Student: What surface does this nanobody cover on its target, an RNA-binding protein from Peptostreptococcaceae?

The target sequence, possibly a single domain, is MSDEVENWESDIITRDGYFDVLNIKEKYNITDINFIKPGVGETTRVLLRRVPYKILVKDLNDKSLDHIFILAKEKNVEVEQMDLKAYKCCGIIKNMKDI

The starting nanobody is QVQLQESGGGLVQAGGSLRLSCAASGRGVSKFPFGWFRQAPGKEREFVAAVDKSGENTYYADSVKGRFTISRDNAKNTVFLQMNSLKPEDTAVYYCAGQEVVTSLGRPDLYDYWGKGTQVTVSS

This is the structural model for those sequences.
Amino acid sequence: MSDEVENWESDIITRDGYFDVLNIKEKYNITDINFIKPGVGETTRVLLRRVPYKILVKDLNDKSLDHIFILAKEKNVEVEQMDLKAYKCCGIIKNMKDI
Amino acid sequence: QVQLQESGGGLVQAGGSLRLSCAASGRGVSKFPFGWFRQAPGKEREFVAAVDKSGENTYYADSVKGRFTISRDNAKNTVFLQMNSLKPEDTAVYYCAGQEVVTSLGRPDLYDYWGKGTQVTVSS
């Protein structure tokens, strides 16, 4: 079926993906790992639903992420480069305890 | 208000070199990434090079890699584009641009502040 490409493959968690999340948690002193939303799909959903604290990307010139760059600009959300192993990008939601 | 002013353009022979400068003034400019863009007549503005706020990370269009070098002097809030091995195809108006909120470095529509441009002409 030509539609099987619509499957959830981009959401599969790998060992390198897990380490991406742990490195982000440590770098930004995030207390709740659930505030780290790795992947293009998750980052897009975060940007559509709320104003994240920050977006991380592997490559600030990655044209496949243009929709994320545009959404981030519209919501005044900073995008920062980080050497991610598995993911192209990640959204960070603020820790609500710090409000 | 943020202001950007380019200088250093001119006429140069193919194979020659030219150095462009961009003086930035205004609140917060030390925190901006900056980019150089260029526009030839009848063409769309295209990305040339960008540098982050620290000056440590630089990015280049494939067409200029190895020939052009972007740098910045944060003490003077000045951005430079050293252009070596110039070709007639490099002829364009060159623009300095800055982003207040960092996003993509290669899309001109995402830059907030622009200089007036400086003409670079490379004769064959």

Tutor: It covers a helix bearing Asp66, Phe69, Ile70, Ala72 and Lys73, loop residues including Leu60, Asn61 and Asn76, and a strand at Val79, mainly using CDR3. Numbering is sequential along each chain. All structures and binding changes here are computed, not observed. We compare each mutant with the template, the best design so far.

Student: Were the binder to carry L110R, how would it fare?

Tutor: Likely worse. Leu110 in CDR3 rests against the target's Phe69 and Lys73, and its backbone hydrogen-bonds to that lysine. Arginine leaves no reliable pose, perhaps because it brings positive charge to a greasy spot beside Lys73.

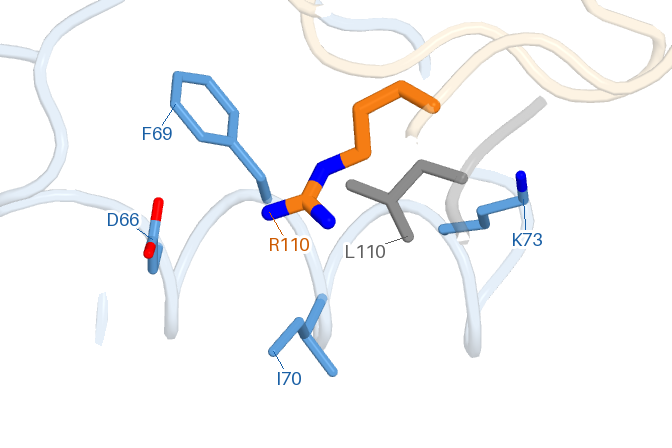
L110R beside target Asp66, Phe69, Ile70 and Lys73, with the old side chain gray, the new one orange and target residues blue. Throughout, dashed lines are the polar contacts of just the one model drawn; some don't hold up in repeat predictions, and the text doesn't count them.

Student: Would it bind better or worse after L110G?

Tutor: Worse, the prediction says, with no settled pose. Glycine adds no charge but removes the side chain covering target Phe69, so leucine's packing itself seems to matter.

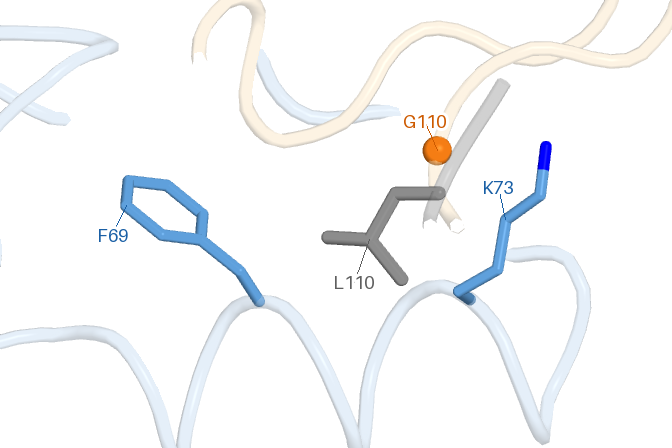
L110G with target Phe69 and Lys73.

Student: Is G106Y a gain or a loss?

Tutor: Seemingly a wash in predicted binding. This CDR3 position keeps its backbone hydrogen bond to target Asn61, while tyrosine adds packing against Asn61 and Lys63 and a hydrogen bond to Asp66. There appears to be room for a ring, but the extra contacts bring no clear benefit, so the template stays.

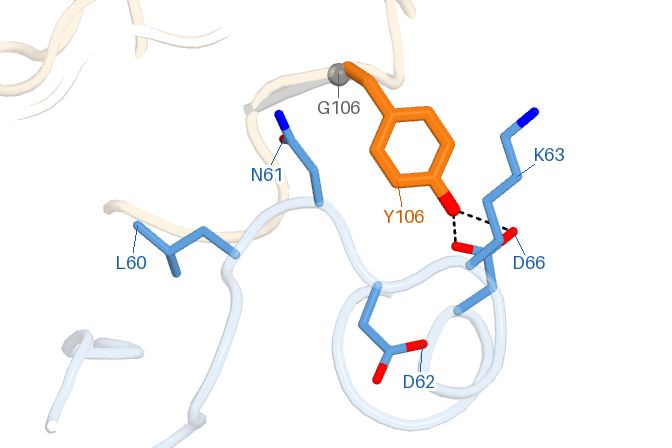
G106Y with target Leu60, Asn61, Asp62, Lys63 and Asp66.

Student: What's the likely effect of G106S with L110I?

Tutor: Likely a loss, with no dependable pose. Serine could in principle keep glycine's bond to target Asn61. Isoleucine branches nearer the backbone than leucine and may fit Phe69 poorly, but neither substitution is isolated.

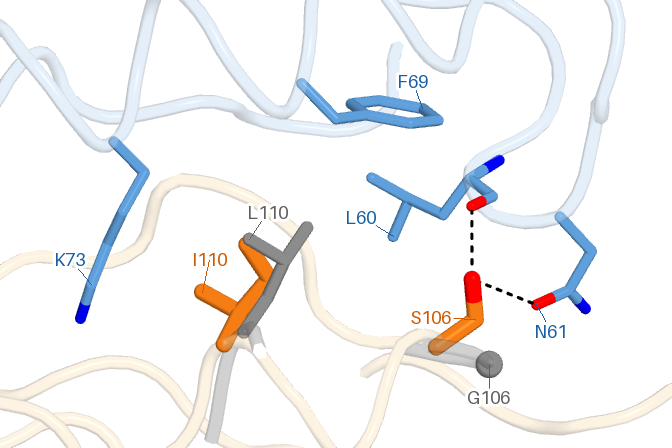
G106S and L110I with target Leu60, Asn61, Phe69 and Lys73.

Student: Is binding increased, decreased or unchanged by Y59R with R107S?

Tutor: Decreased, as modelled, and the pose is uncertain. The binder's Tyr59, in CDR2, only grazes target Leu60, Asn61 and Gln81. Its Arg107, in CDR3, lies against target Asp66 and Ile70 and forms a salt bridge with Asp66, which serine cannot do. Either change could be responsible.

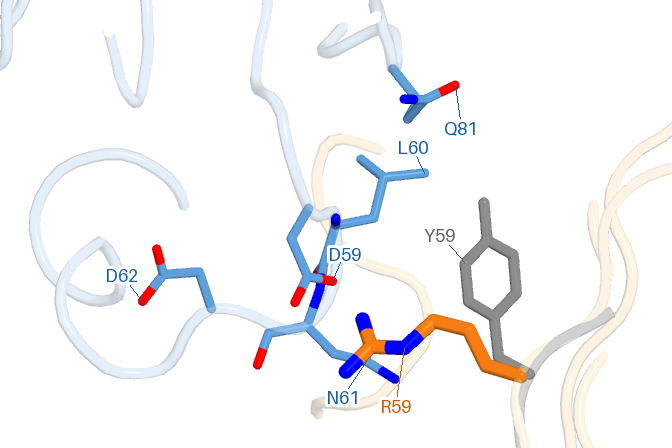
Y59R, laid onto the template's pose, with target Asp59, Leu60, Asn61, Asp62 and Gln81.

Student: How would Y59R fare alone?

Tutor: Likely worse than the template, again without a trustworthy pose. Tyrosine's light contacts hardly explain that, though its ring may support the binding loops. Since this substitution suffices for a predicted loss, the previous pair cannot tell us what Arg107 is worth.

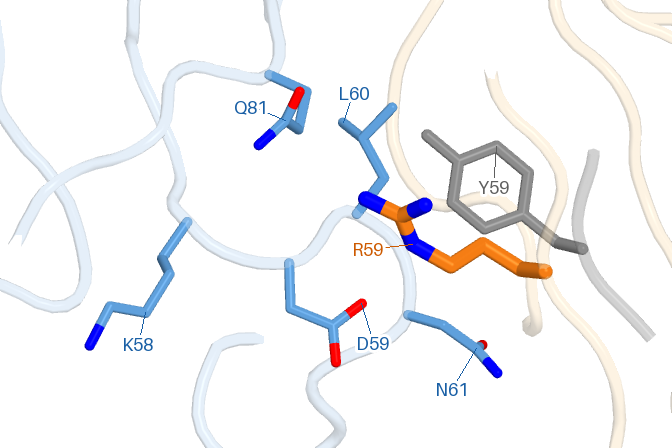
Y59R with target Lys58, Asp59, Leu60, Asn61 and Gln81.

Student: Better or worse after S104T with L105K?

Tutor: Worse, by prediction. In CDR3, Ser104 hydrogen-bonds to the backbone of target Leu60 and touches Phe69. Leu105 packs against Leu60, and their backbones share a hydrogen bond. The mutant has no clear pose. Threonine retains a hydroxyl, whereas lysine puts charge by a hydrophobic side chain, a possible mismatch.

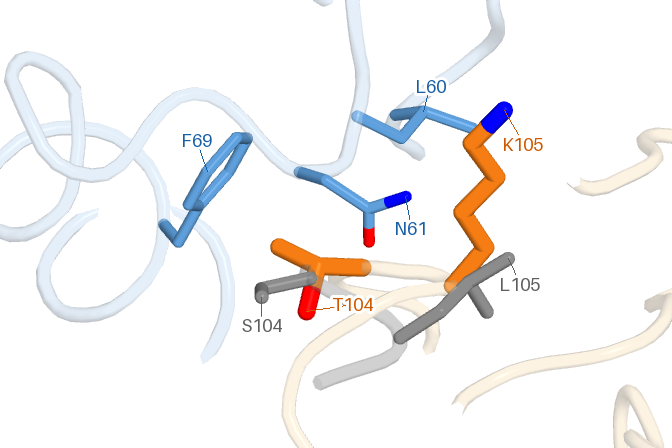
S104T and L105K with target Leu60, Asn61 and Phe69.

Student: Is L105P with L110S a gain or a loss?

Tutor: Seemingly a loss, with no firm pose predicted. Proline lacks a backbone NH and could disturb the pairing with target Leu60, while serine offers little to cover Phe69. Both leucines go at once, so the blame cannot be divided.

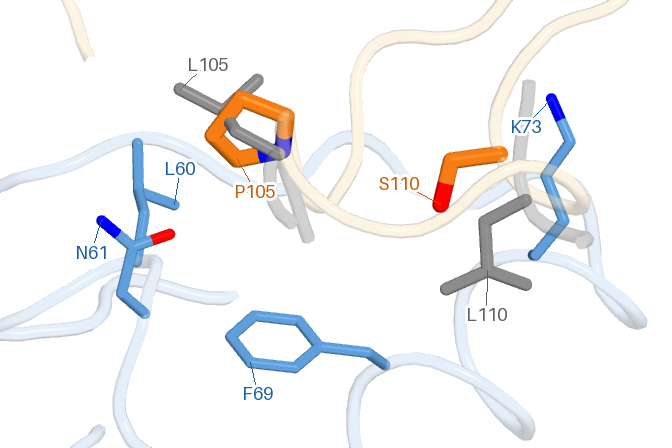
L105P and L110S with target Leu60, Asn61, Phe69 and Lys73.

Student: What's the likely effect of G28T with N57S?

Tutor: Likely no real change. These binder positions, in CDR1 and CDR2 respectively, make no lasting target contact before or after. Neither substitution is carried forward.

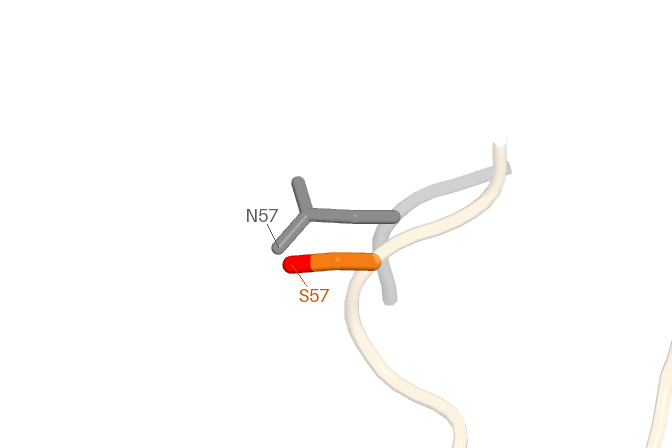
N57S, with no target residue close enough to be drawn.

Student: How would you classify binding after Y59G with S104P?

Tutor: Decreased, in the prediction, with the pose unresolved. Glycine removes the ring at the edge of the interface, and proline removes the hydroxyl next to target Leu60 while constraining CDR3. Either might hurt.

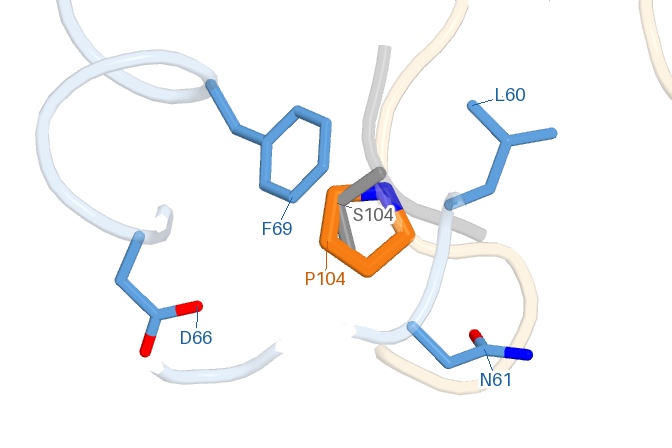
S104P with target Leu60, Asn61, Asp66 and Phe69.

Student: Were the binder to carry T103P, how would it fare?

Tutor: Likely worse. Thr103 in CDR3 nestles among target Ala72, Lys73 and Val79, and proline yields no convincing pose. It may distort the loop right beside the binder's Val102, whose backbone hydrogen-bonds to that of Val79.

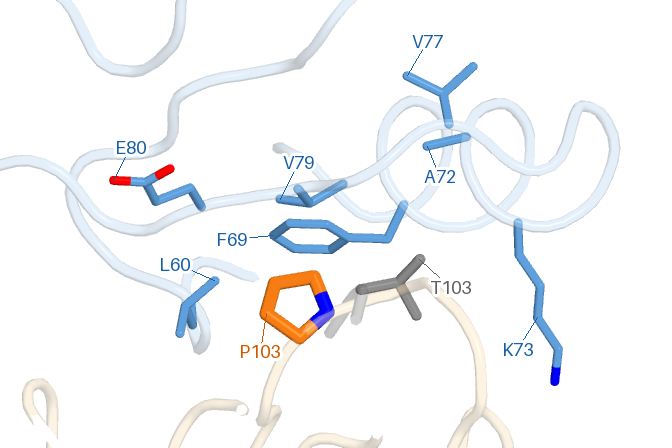
T103P with target Leu60, Phe69, Ala72, Lys73, Val77, Val79 and Glu80.

Student: Better or worse after S104F with G106Q?

Tutor: Worse, apparently, with no reliable modelled pose. Phenylalanine cannot supply serine's hydroxyl to target Leu60 and may crowd Phe69. Position 106, by target Asn61, tolerates tyrosine, so I suspect 104, though glutamine is not tested alone.

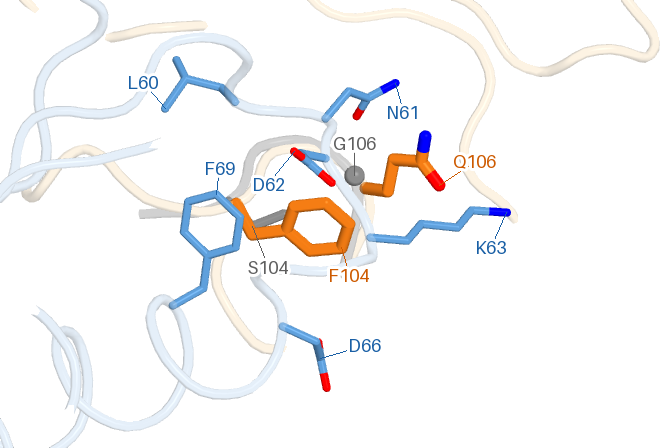
S104F and G106Q with target Leu60, Asn61, Asp62, Lys63, Asp66 and Phe69.

Student: Is R107N with L110Y a gain or a loss?

Tutor: Seemingly a loss, as computed, and no pose is secure. Asparagine cannot form the salt bridge to target Asp66, and tyrosine may be too bulky for leucine's place against Phe69 and Lys73. Their effects cannot be separated.

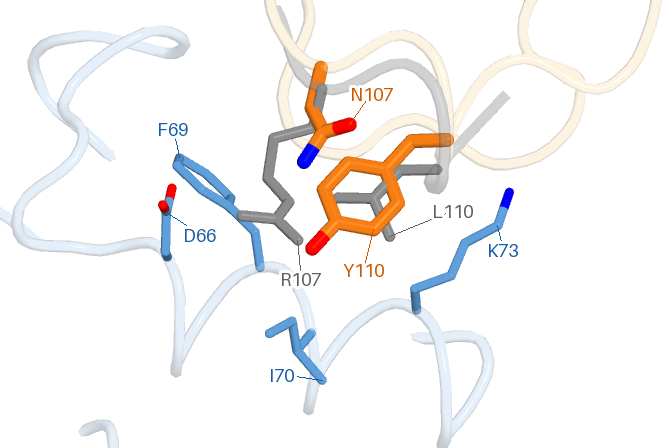
R107N and L110Y with target Asp66, Phe69, Ile70 and Lys73.

Student: What's the likely effect of S104T with L105Y?

Tutor: Likely a gain, and this becomes the template. Thr104 keeps serine's hydrogen bond to target Leu60 and its contact with Phe69. Tyr105 still packs against Leu60, but the backbone bond there disappears. The binder's Gly106 also loses its bond to Asn61, and Thr103 its packing against Lys73 and Val79, so the contacts don't explain the gain.

The earlier Thr104 mutant differs only in having Lys105, which suggests that Leu60 prefers an aromatic neighbor to a charged one. Threonine's own contribution remains unknown.

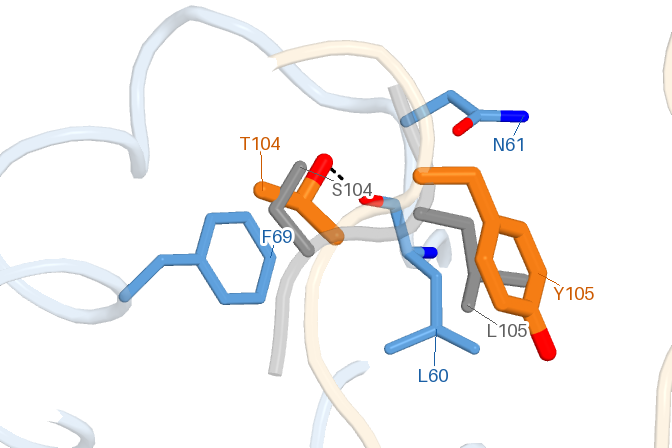
S104T and L105Y with target Leu60, Asn61 and Phe69.

Student: Is binding increased, decreased or unchanged by E100R?

Tutor: Sharply decreased, the prediction says, with no credible pose. Glu100 in CDR3 has no persistent target contact, so there is no lost interaction to point to. Reversing its charge might upset the loop's shape.

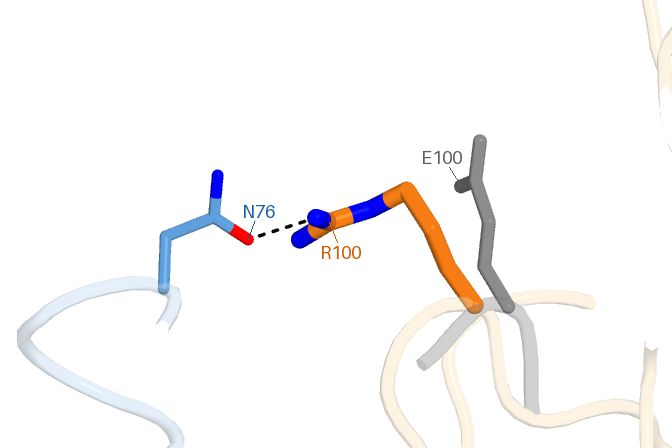
E100R with target Asn76.

Student: How would the binder fare with P33L?

Tutor: Likely far better than the template, so it is kept. Neither proline nor leucine at this CDR1 position steadily touches the target, yet the binder's Thr103 gains packing against target Phe69, Ala72 and Lys73. Leucine may act indirectly, helping CDR3 settle onto the helix.

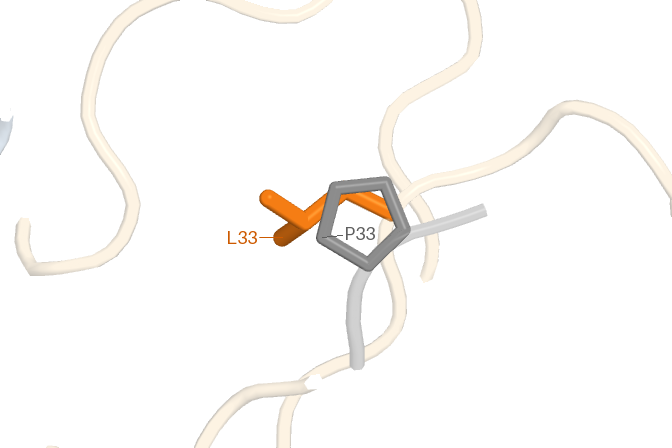
P33L, with no target residue close enough to be drawn.

Student: Which design is best overall?

Tutor: The one with P33L, S104T and L105Y. It is predicted to bind far better than the start, with moderate confidence in its interface.

Its sequence is QVQLQESGGGLVQAGGSLRLSCAASGRGVSKFLFGWFRQAPGKEREFVAAVDKSGENTYYADSVKGRFTISRDNAKNTVFLQMNSLKPEDTAVYYCAGQEVVTTYGRPDLYDYWGKGTQVTVSS

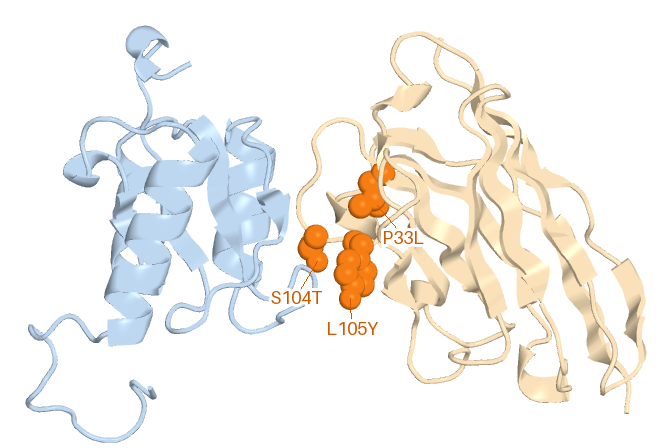
The final complex, with the target pale blue, the binder pale orange and side chains that differ from the start as orange spheres.

Student: What does this target want from a binder?

Tutor: The predictions favor a CDR3 that covers the hydrophobic patch around target Phe69. The binder's Thr103 packs against Phe69, Ala72, Lys73 and Val79, a small hydroxyl side chain at 104 bonds to Leu60's backbone, Tyr105 lies against Leu60 and Asn61, and Leu110 covers Phe69 and Lys73. Around them, the binder's Val101 touches Asn76 and Glu78, Val102 pairs backbones with Val79, and Arg107 and Asp112 form salt bridges with Asp66 and Lys73, respectively, though their worth is not isolated.

Behind those contacts, the predictions favor Leu33 and keeping Tyr59 and Glu100 in the binder. They disfavor arginine at 59, 100 or 110, glycine at 110, proline at 103 and lysine in place of Tyr105. Proline at 104 or 105 and phenylalanine at 104 are also suspect, though seen only alongside other substitutions.